# Shaping a nanobody around the cysteine loop of ferredoxin-thioredoxin reductase

A cysteine, flanked by a proline and an arginine, sits in a loop on the catalytic chain of ferredoxin-thioredoxin reductase. That loop and its neighboring helices are the target of a 112-residue nanobody. All structures and binding effects here are computed estimates, which only experiments could confirm.

Target sequence: MTSENQNKKLEAMKNFAEQYAKRTDTYFCSEPSVTAVVIQGLAQHKEELGAPLCPCRYYEDKEAEVKNTFWNCPCVPMRERKECHCMLFITPDNEFAGEKQEISWEDLQGVK

Starting nanobody, the initial lead: EVQLVESGGGLVQAGGSLRLSCVASGITDSRYGLAWYRQPPGNERDWVATILDGGTYYADSVKGRFTVSRDNAKNTLYLQMNSLEPEDTATYYCWDLRERIWGQGTLVTVSS

Predicted complex (target, then binder):
């Protein structure tokens, strides 16, 4: 039950990230484990908090931040400036940008 | 301005241990996601470990031997390296996911 719900959230976050990268002309990191870690973190927050709060920050009150929405992925900095603090959505001029806007299930599930 | 300073590197024999530190300064709240990367001599920078909100993640090559941890009160990221092997020889860098900045690096040399 818990792993099936986590798997559904992981699939949702994977699909979101792939579609959003394509829509915004951004790329995943050249090291796919970075992408996997961030998507796993988004899925965990979506399961625990009901929203994809950015996993790359510490929060004193996560429930308040979810209601605030600023750091819910895609966060305001990403929407406004293509500024992703997690290195999930990387502009092509960045040295860490890979060539892909997709991540395999093998790579995604290989991070624990 | 934001700065990351790594320390704790040195020469160690295979099988030994080292603990690296990365101190962040100049950030009002430096509780963001942090990572360790390493650059072996003559090679590109490789991901080692990342700490996110609620989770830690490791490259397969270091899993079980390295542990990343964080002291938010000191704005310090740690990398505990055990069972070191000669292929762990590299300059180790701290990376701040939000600021996209590197530290100066600390050299780890593992002799046979």
């Amino acid at each position: 039950m818990t792993s099936e719900n986590q798997n559904k959230k992981l699939e949702a976050m994977k699909n979101f990230a792939e579609q959003y990268a394509k829509r915004t002309d951004t790329y995943f990191c050249s090291e796919p484990s970075v992408t996997a870690v961030v998507i796993q973190g988004l899925a965990q927050h979506k399961e625990e908090l009901g929203a994809p709060l950015c996993p790359c920050r510490y929060y004193e009150d996560k429930e308040a931040e979810v209601k605030n929405t600023f750091w819910n992925c895609p966060c305001v900095p990403m929407r406004e400036r293509k500024e992703c603090h997690c290195m999930l959505f990387i502009t092509p001029d960045n040295e860490f940008a890979g060539e892909k806007q997709e991540i395999s299930w093998e790579d995604l599930q290989g991070v624990k | 301005e934001v700065q990351l300073v790594e320390s704790g590197g040195g020469l160690v024999q295979a099988g030994g241990s080292l603990r690296l530190s990365c101190v962040a300064s100049g950030i009002t709240d430096s509780r963001y996601g942090l990572a360790w990367y390493r650059q072996p001599p003559g090679n590109e920078r490789d991901w080692v470990a990342t700490i996110l909100d609620g989770g830690t993640y490791y490259a397969d090559s270091v899993k079980g031997r390295f542990t990343v941890s964080r002291d938010n009160a000191k704005n310090t990221l740690y990398l505990q390296m055990n069972s070191l092997e000669p292929e762990d020889t590299a300059t180790y860098y701290c990376w701040d996911l939000r600021e996209r900045i590197w530290g100066q690096g600390t050299l780890v040399t593992v002799s046979s």

Numbering runs sequentially along each chain, not by an antibody scheme. Target residues are always labeled as such; all others belong to the nanobody.

## CDR2 and its neighbors

The first step is Asp53Ile. Asp53 hydrogen-bonds to target His45, forms a salt bridge with target Lys62 and pairs its backbone with target Pro55. The calculation strongly disfavors the swap and finds no reliable pose. In this design, the aspartate's polar contacts probably help hold the complex together.

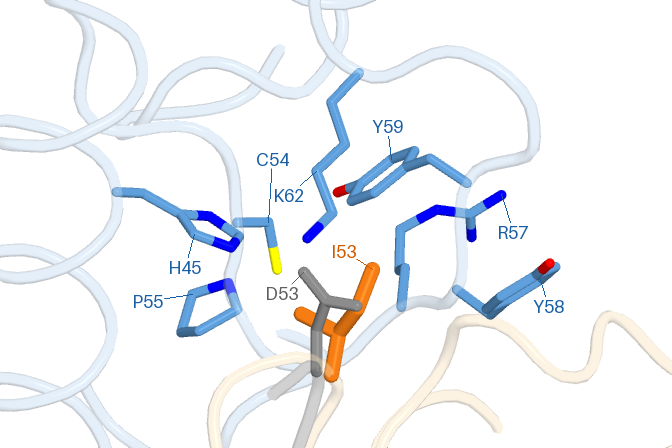
Asp53Ile overlaid on the earlier pose near target His45, Pro55 and Lys62, with the old side chain gray, the new one orange and target residues blue. Dashes in these pictures mark polar contacts in a single prediction; the text counts only contacts that most of the models share.

Tyr32Phe comes paired with Leu52Val. Tyr32, in CDR1, hydrogen-bonds to and rests on target Arg57, while Leu52 covers target Val37, Pro55 and Cys56. The pair is disfavored, and its placement is uncertain. Either the lost hydroxyl or the shorter hydrophobic side chain could be responsible.

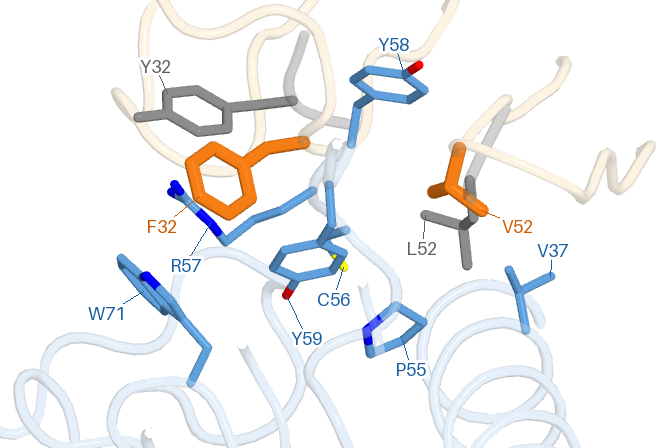
Tyr32Phe and Leu52Val on the earlier pose, with target Val37, Pro55, Cys56 and Arg57.

Gly54Glu replaces a residue that only grazes target Gln44. It is heavily disfavored, with no dependable model of the complex. A long, charged side chain may be hard to accommodate against this helix.

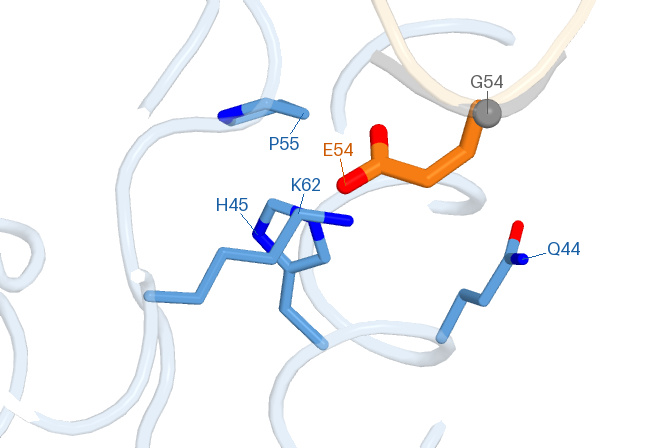
Gly54Glu on the earlier pose, near target Gln44 and His45.

The next step combines Gly33Pro with Leu52Asp. Gly33 shares a backbone hydrogen bond with target Cys56, which Leu52 also touches. The calculation disfavors this by a wide margin, and no clear pose emerges. Proline lacks a backbone NH and aspartate puts charge on a nonpolar patch, so both are plausible causes.

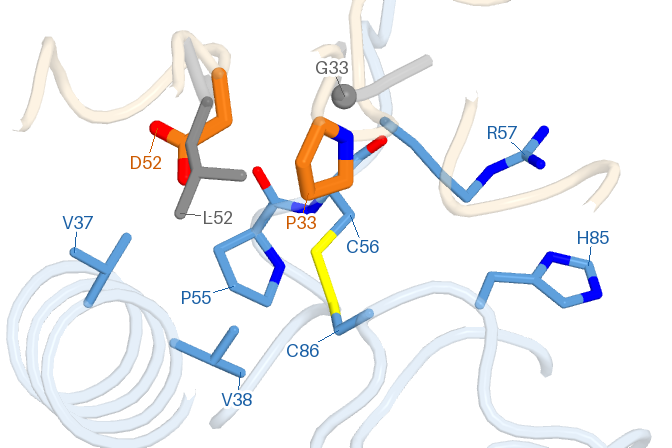
Gly33Pro and Leu52Asp on the earlier pose, around target Val37, Pro55 and Cys56.

Asp53Gly and Tyr57Asp remove the side chain that reaches target His45 and Lys62, along with a ring lying on target Val37 and Val111. This variant is disfavored and cannot be placed with confidence. It probably gives up both polar and hydrophobic contact.

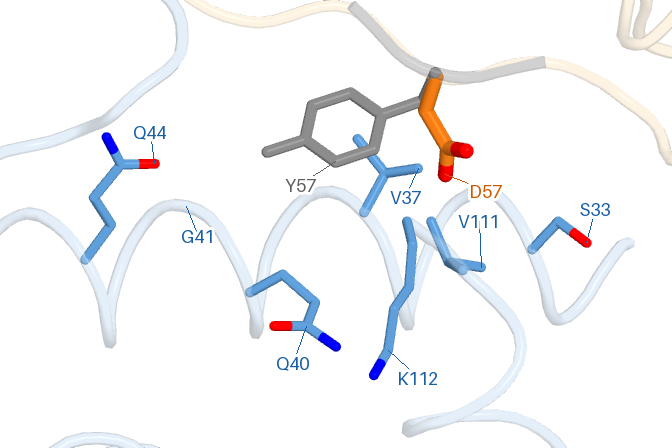
Tyr57Asp on the earlier pose, beside target Val37 and Val111.

Leu52Arg with Asp53Gln alters both residues that meet target Pro55. The result is strongly disfavored, again without a trustworthy pose. Charge on the nonpolar patch could explain it, as could losing the salt bridge to target Lys62.

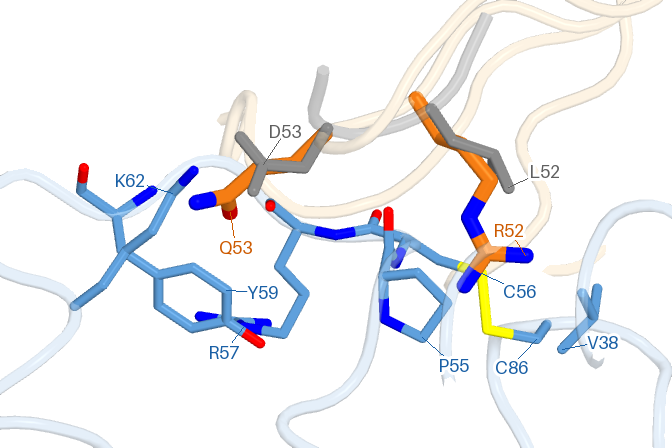
Leu52Arg and Asp53Gln on the earlier pose, near target Pro55, Cys56 and Lys62.

## CDR1 and CDR2 along the cysteine loop

Arg31Trp is tried together with Gly54Ala. Arg31 lies against target Tyr58, bonds to its backbone and forms a salt bridge with target Glu60; Gly54 makes almost no contact. The calculation strongly favors the pair, which becomes the current lead.

Trp31 settles on target Cys56, Arg57, His85 and Cys86, and Ala54 fits against target Gly41, Gln44, His45 and Pro55. Ser30 takes over the contacts with target Tyr58, while Tyr32 trades its hydrogen bond to target Arg57 for a backbone bond to target Cys56. Broader packing likely drives the gain, though neither swap can be credited alone.

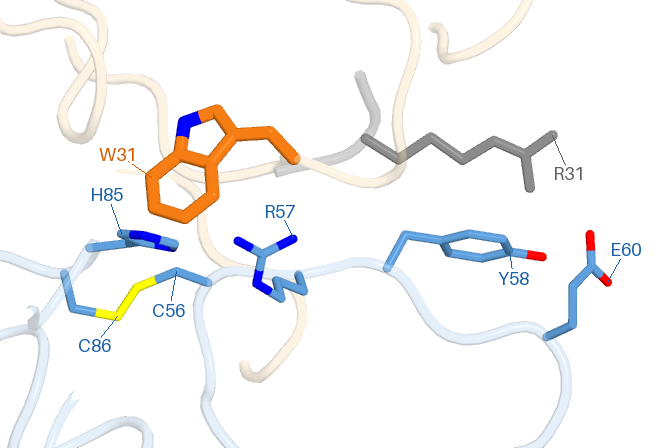
Arg31Trp with target Cys56, Arg57, His85 and Cys86.

Leu52Phe enlarges the side chain on target Val37, Pro55 and Cys56. It is disfavored. The ring adds target Val38, but Asp53 loses its backbone bond to target Pro55 and Ala54 leaves target Gly41. The extra bulk seems to displace its neighbors.

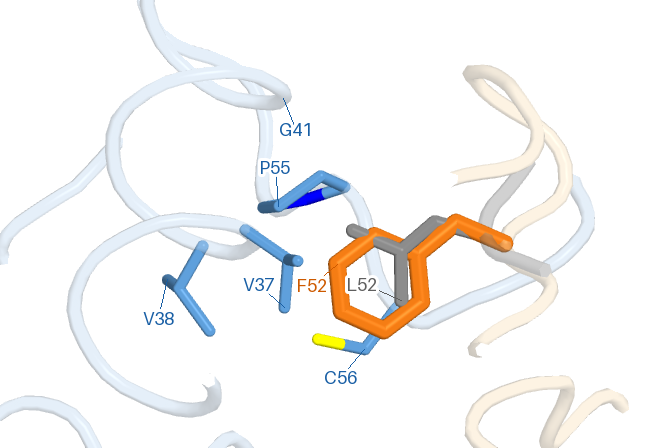
Leu52Phe against target Val37, Val38, Pro55 and Cys56.

Asp53Trp and Ala54Thr follow. In the current lead, Asp53 bonds to the backbone of target Pro55, touches target Arg57 and pairs with target Lys62, while Ala54 nestles against the helix. The calculation favors the combination, and both swaps carry forward.

Trp53 keeps the backbone bond and spreads across target Arg57, Tyr58, Tyr59 and Lys62. Thr54 retains alanine's contacts and adds a hydrogen bond, involving backbone, with target Gln44. Together, these gains apparently outweigh the lost salt bridge.

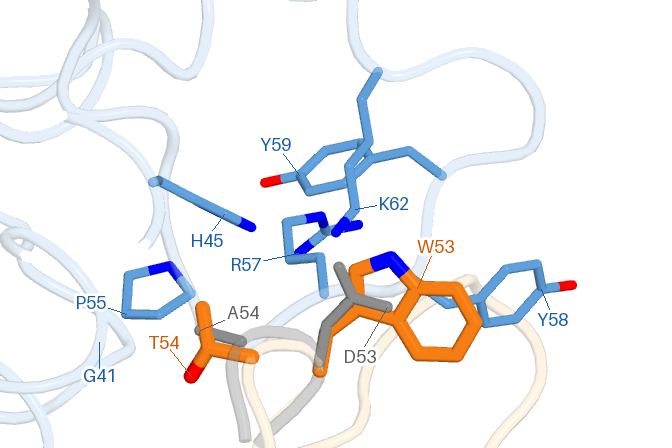
Asp53Trp and Ala54Thr among target His45, Pro55, Arg57, Tyr58 and Lys62.

Tyr32Trp changes a residue that now rests on target Arg57 and Tyr58 and bonds to the backbone of target Cys56. The swap is sharply disfavored. Trp32 merely brushes that cysteine, Gly33 loses its own bond to it, and Asp29 loses a salt bridge to target Arg57. The larger ring probably fits CDR1 poorly here.

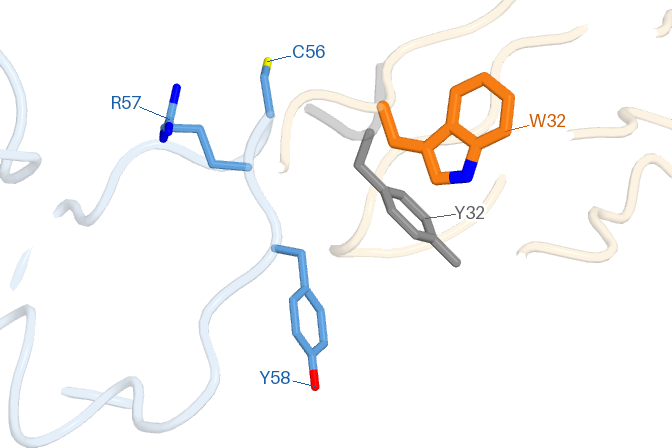
Tyr32Trp beside target Cys56, Arg57 and Tyr58.

Tyr32Phe returns, this time with Arg100Pro. Tyr32 has the same partners, and Arg100, in CDR3, lies on target Met87 and Phe96 and hydrogen-bonds to target Asn94. The calculation strongly disfavors them. Phe32 hardly reaches the target, Pro100 keeps only target Phe96, and Asp29, Trp31 and Gly33 each lose a contact. Both loops appear to loosen, though the swaps' effects cannot be separated.

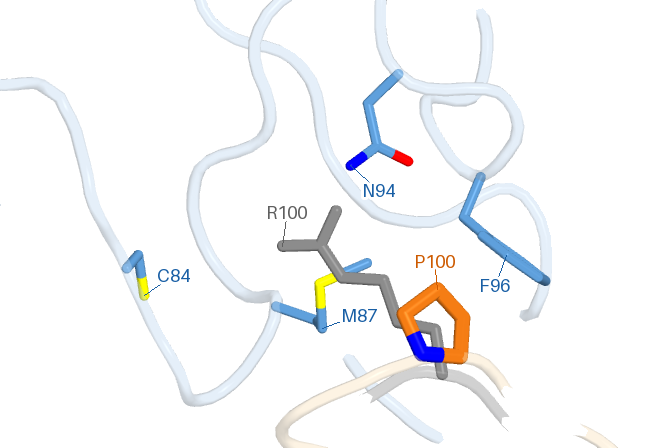
Arg100Pro near target Met87, Asn94 and Phe96.

Trp53Ile trims the side chain spanning target Arg57, Tyr58, Tyr59 and Lys62. Favored by the calculation, it gives a new current lead. Ile53 keeps the backbone bond to target Pro55 and packs against that proline and target Arg57 and Tyr58. Leu52 regains contact with target Cys56, and Lys63 bonds to the backbone of target Gly110, suggesting a better overall seating.

Isoleucine here was strongly disfavored in the starting design. The likely difference is that Trp31 and Thr54 now support the pose, so a rejected swap can deserve another try once its surroundings change.

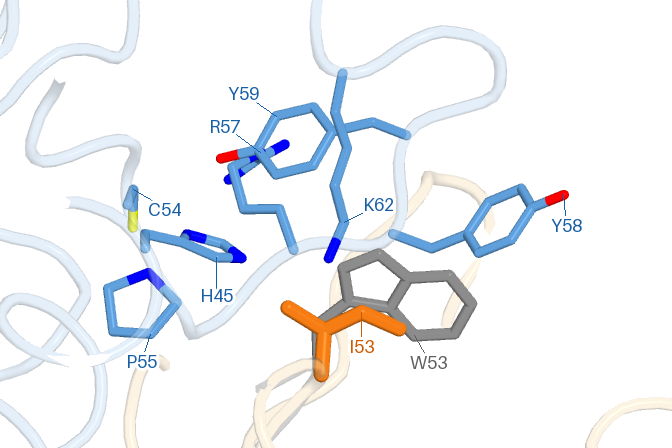
Trp53Ile with target Pro55, Arg57 and Tyr58.

Asp29Gln and Leu52Ile alter the salt bridge to target Arg57 and the packing on target Val37, Pro55 and Cys56. They are heavily disfavored. The nanobody shifts, leaving Gln29 without a stable partner and Ile52 on target Met87. Lost charge, or branching closer to the backbone, could have unsettled it.

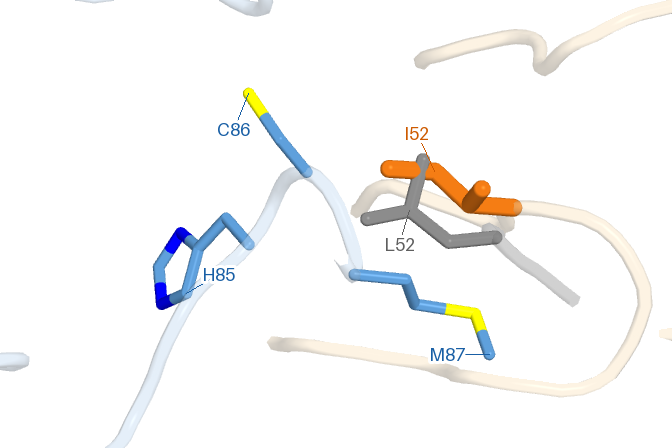
Leu52Ile near target His85, Cys86 and Met87, with the old nanobody overlaid on the new pose.

## The target's valine patch and loop surfaces

Thr50Lys comes with Arg100Asp. Thr50 touches target Val37, and Arg100 meets target Met87, Asn94 and Phe96. The calculation disfavors this step by a large margin and yields no convincing pose. Lysine brings charge to a valine, while aspartate probably lacks arginine's reach.

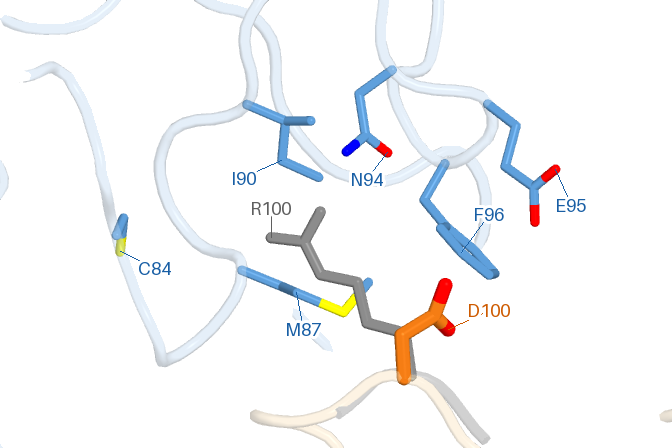
Arg100Asp on the earlier pose, near target Met87, Asn94 and Phe96.

Ser30Thr and Tyr32Asp change residues that bond to the backbones of target Tyr58 and Cys56, respectively. The pair is disfavored. Neither new residue keeps a lasting contact, and Trp31 moves from target Cys56, Arg57 and His85 onto target Tyr58. Tryptophan's placement seems to depend on its neighbors.

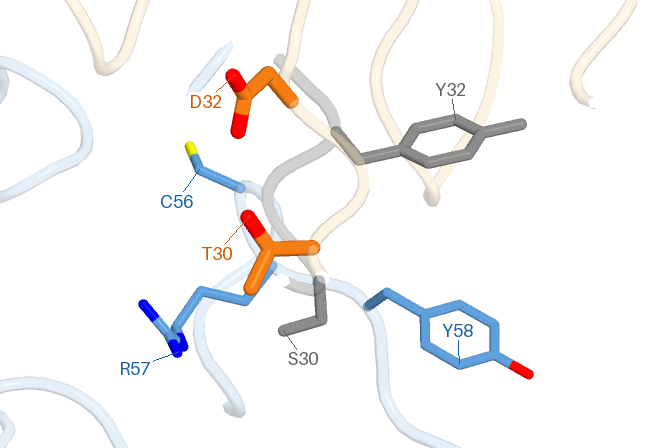
Ser30Thr and Tyr32Asp beside target Cys56, Arg57 and Tyr58.

Tyr32Trp is now joined by Tyr58Thr. Tyr32 meets target Cys56 and Arg57, and the nanobody's Tyr58 shares a backbone bond with target Val111. This is strongly disfavored. Both backbone bonds survive and Trp32 even adds target Tyr58, so the contacts do not explain the result.

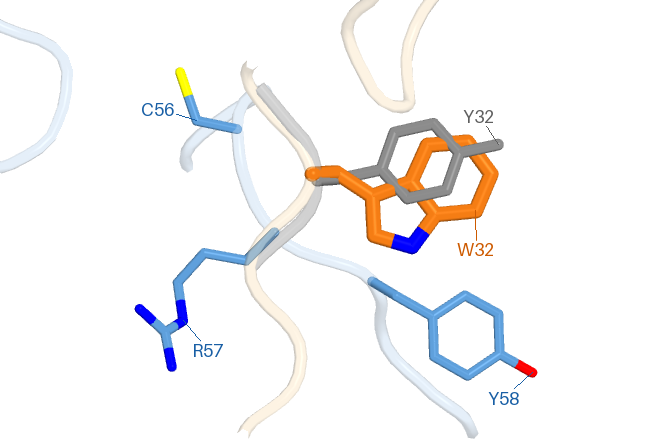
Tyr32Trp with target Cys56, Arg57 and Tyr58.

Thr50Ile makes the residue on target Val37 larger and more hydrophobic. The calculation strongly disfavors it. Ile50 scarcely meets the valine, Trp47 loses it too, and Tyr58 loses its bond to target Val111. Although Ser30 gains hydrogen bonds, position 50 appears to need threonine's small size or its hydroxyl.

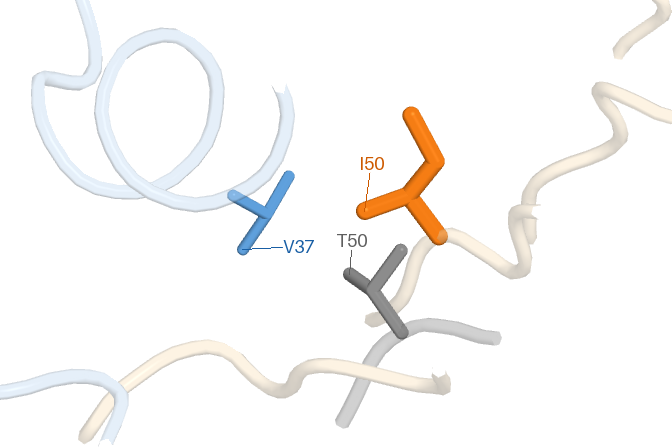
Thr50Ile next to target Val37.

Ile53Arg replaces the side chain on target Pro55, Arg57 and Tyr58. It is heavily disfavored, and no reliable pose is found. Repulsion from target Arg57 and Lys62 is a reasonable guess.

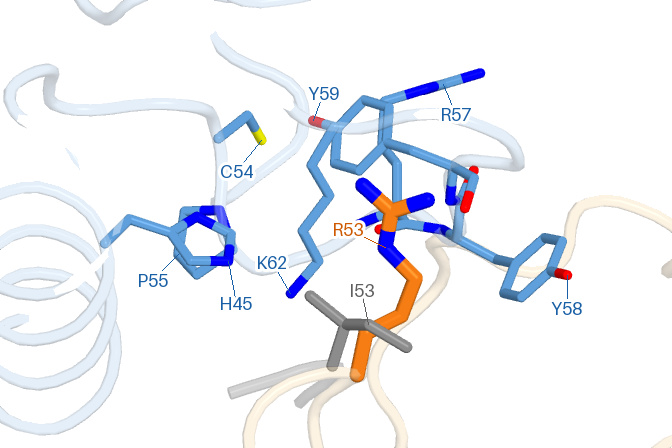
Ile53Arg on the earlier pose, near target Pro55, Arg57 and Lys62.

## The whole interface

The best design carries Arg31Trp, Asp53Ile and Gly54Thr. The calculation strongly favors it over the start and models its interface with confidence.

Final nanobody: EVQLVESGGGLVQAGGSLRLSCVASGITDSWYGLAWYRQPPGNERDWVATILITGTYYADSVKGRFTVSRDNAKNTLYLQMNSLEPEDTATYYCWDLRERIWGQGTLVTVSS

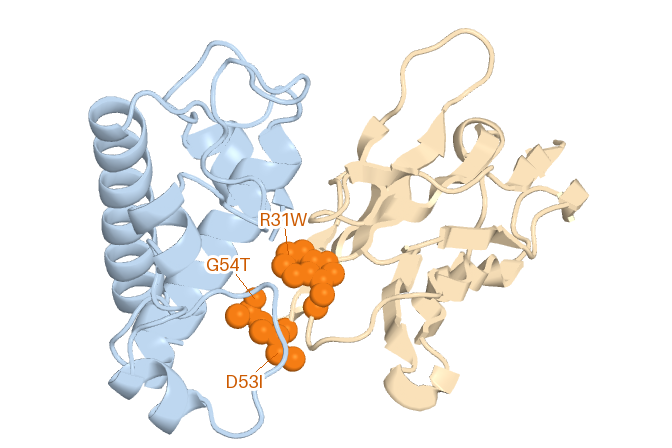
The final complex, with the target pale blue, the nanobody pale orange and the changed side chains as orange spheres.

The predictions favor a binder that follows the backbone of target Pro55, Cys56 and Tyr58, with hydrogen bonds from Ser30, Tyr32, Gly33 and position 53. In the favored arrangement, a large aromatic at 31 covers target Cys56, Arg57, His85 and Cys86, and a small, uncharged residue at 54 meets the helix. With those in place, a compact hydrophobe suits 53.

Around target Val37, the predictions support keeping Thr50, Leu52 and Tyr57, alongside framework Trp47. Asp29 supplies a charge partner for target Arg57, and Arg100 reaches target Met87, Asn94 and Phe96, though swaps at 29, 57 and 100 were only tested in pairs.

The calculations argue against extra bulk at 32, 50 or 52, arginine at 53 and glutamate at 54. Every variant that replaces Tyr32 or Leu52 is disfavored, even when the change looks conservative.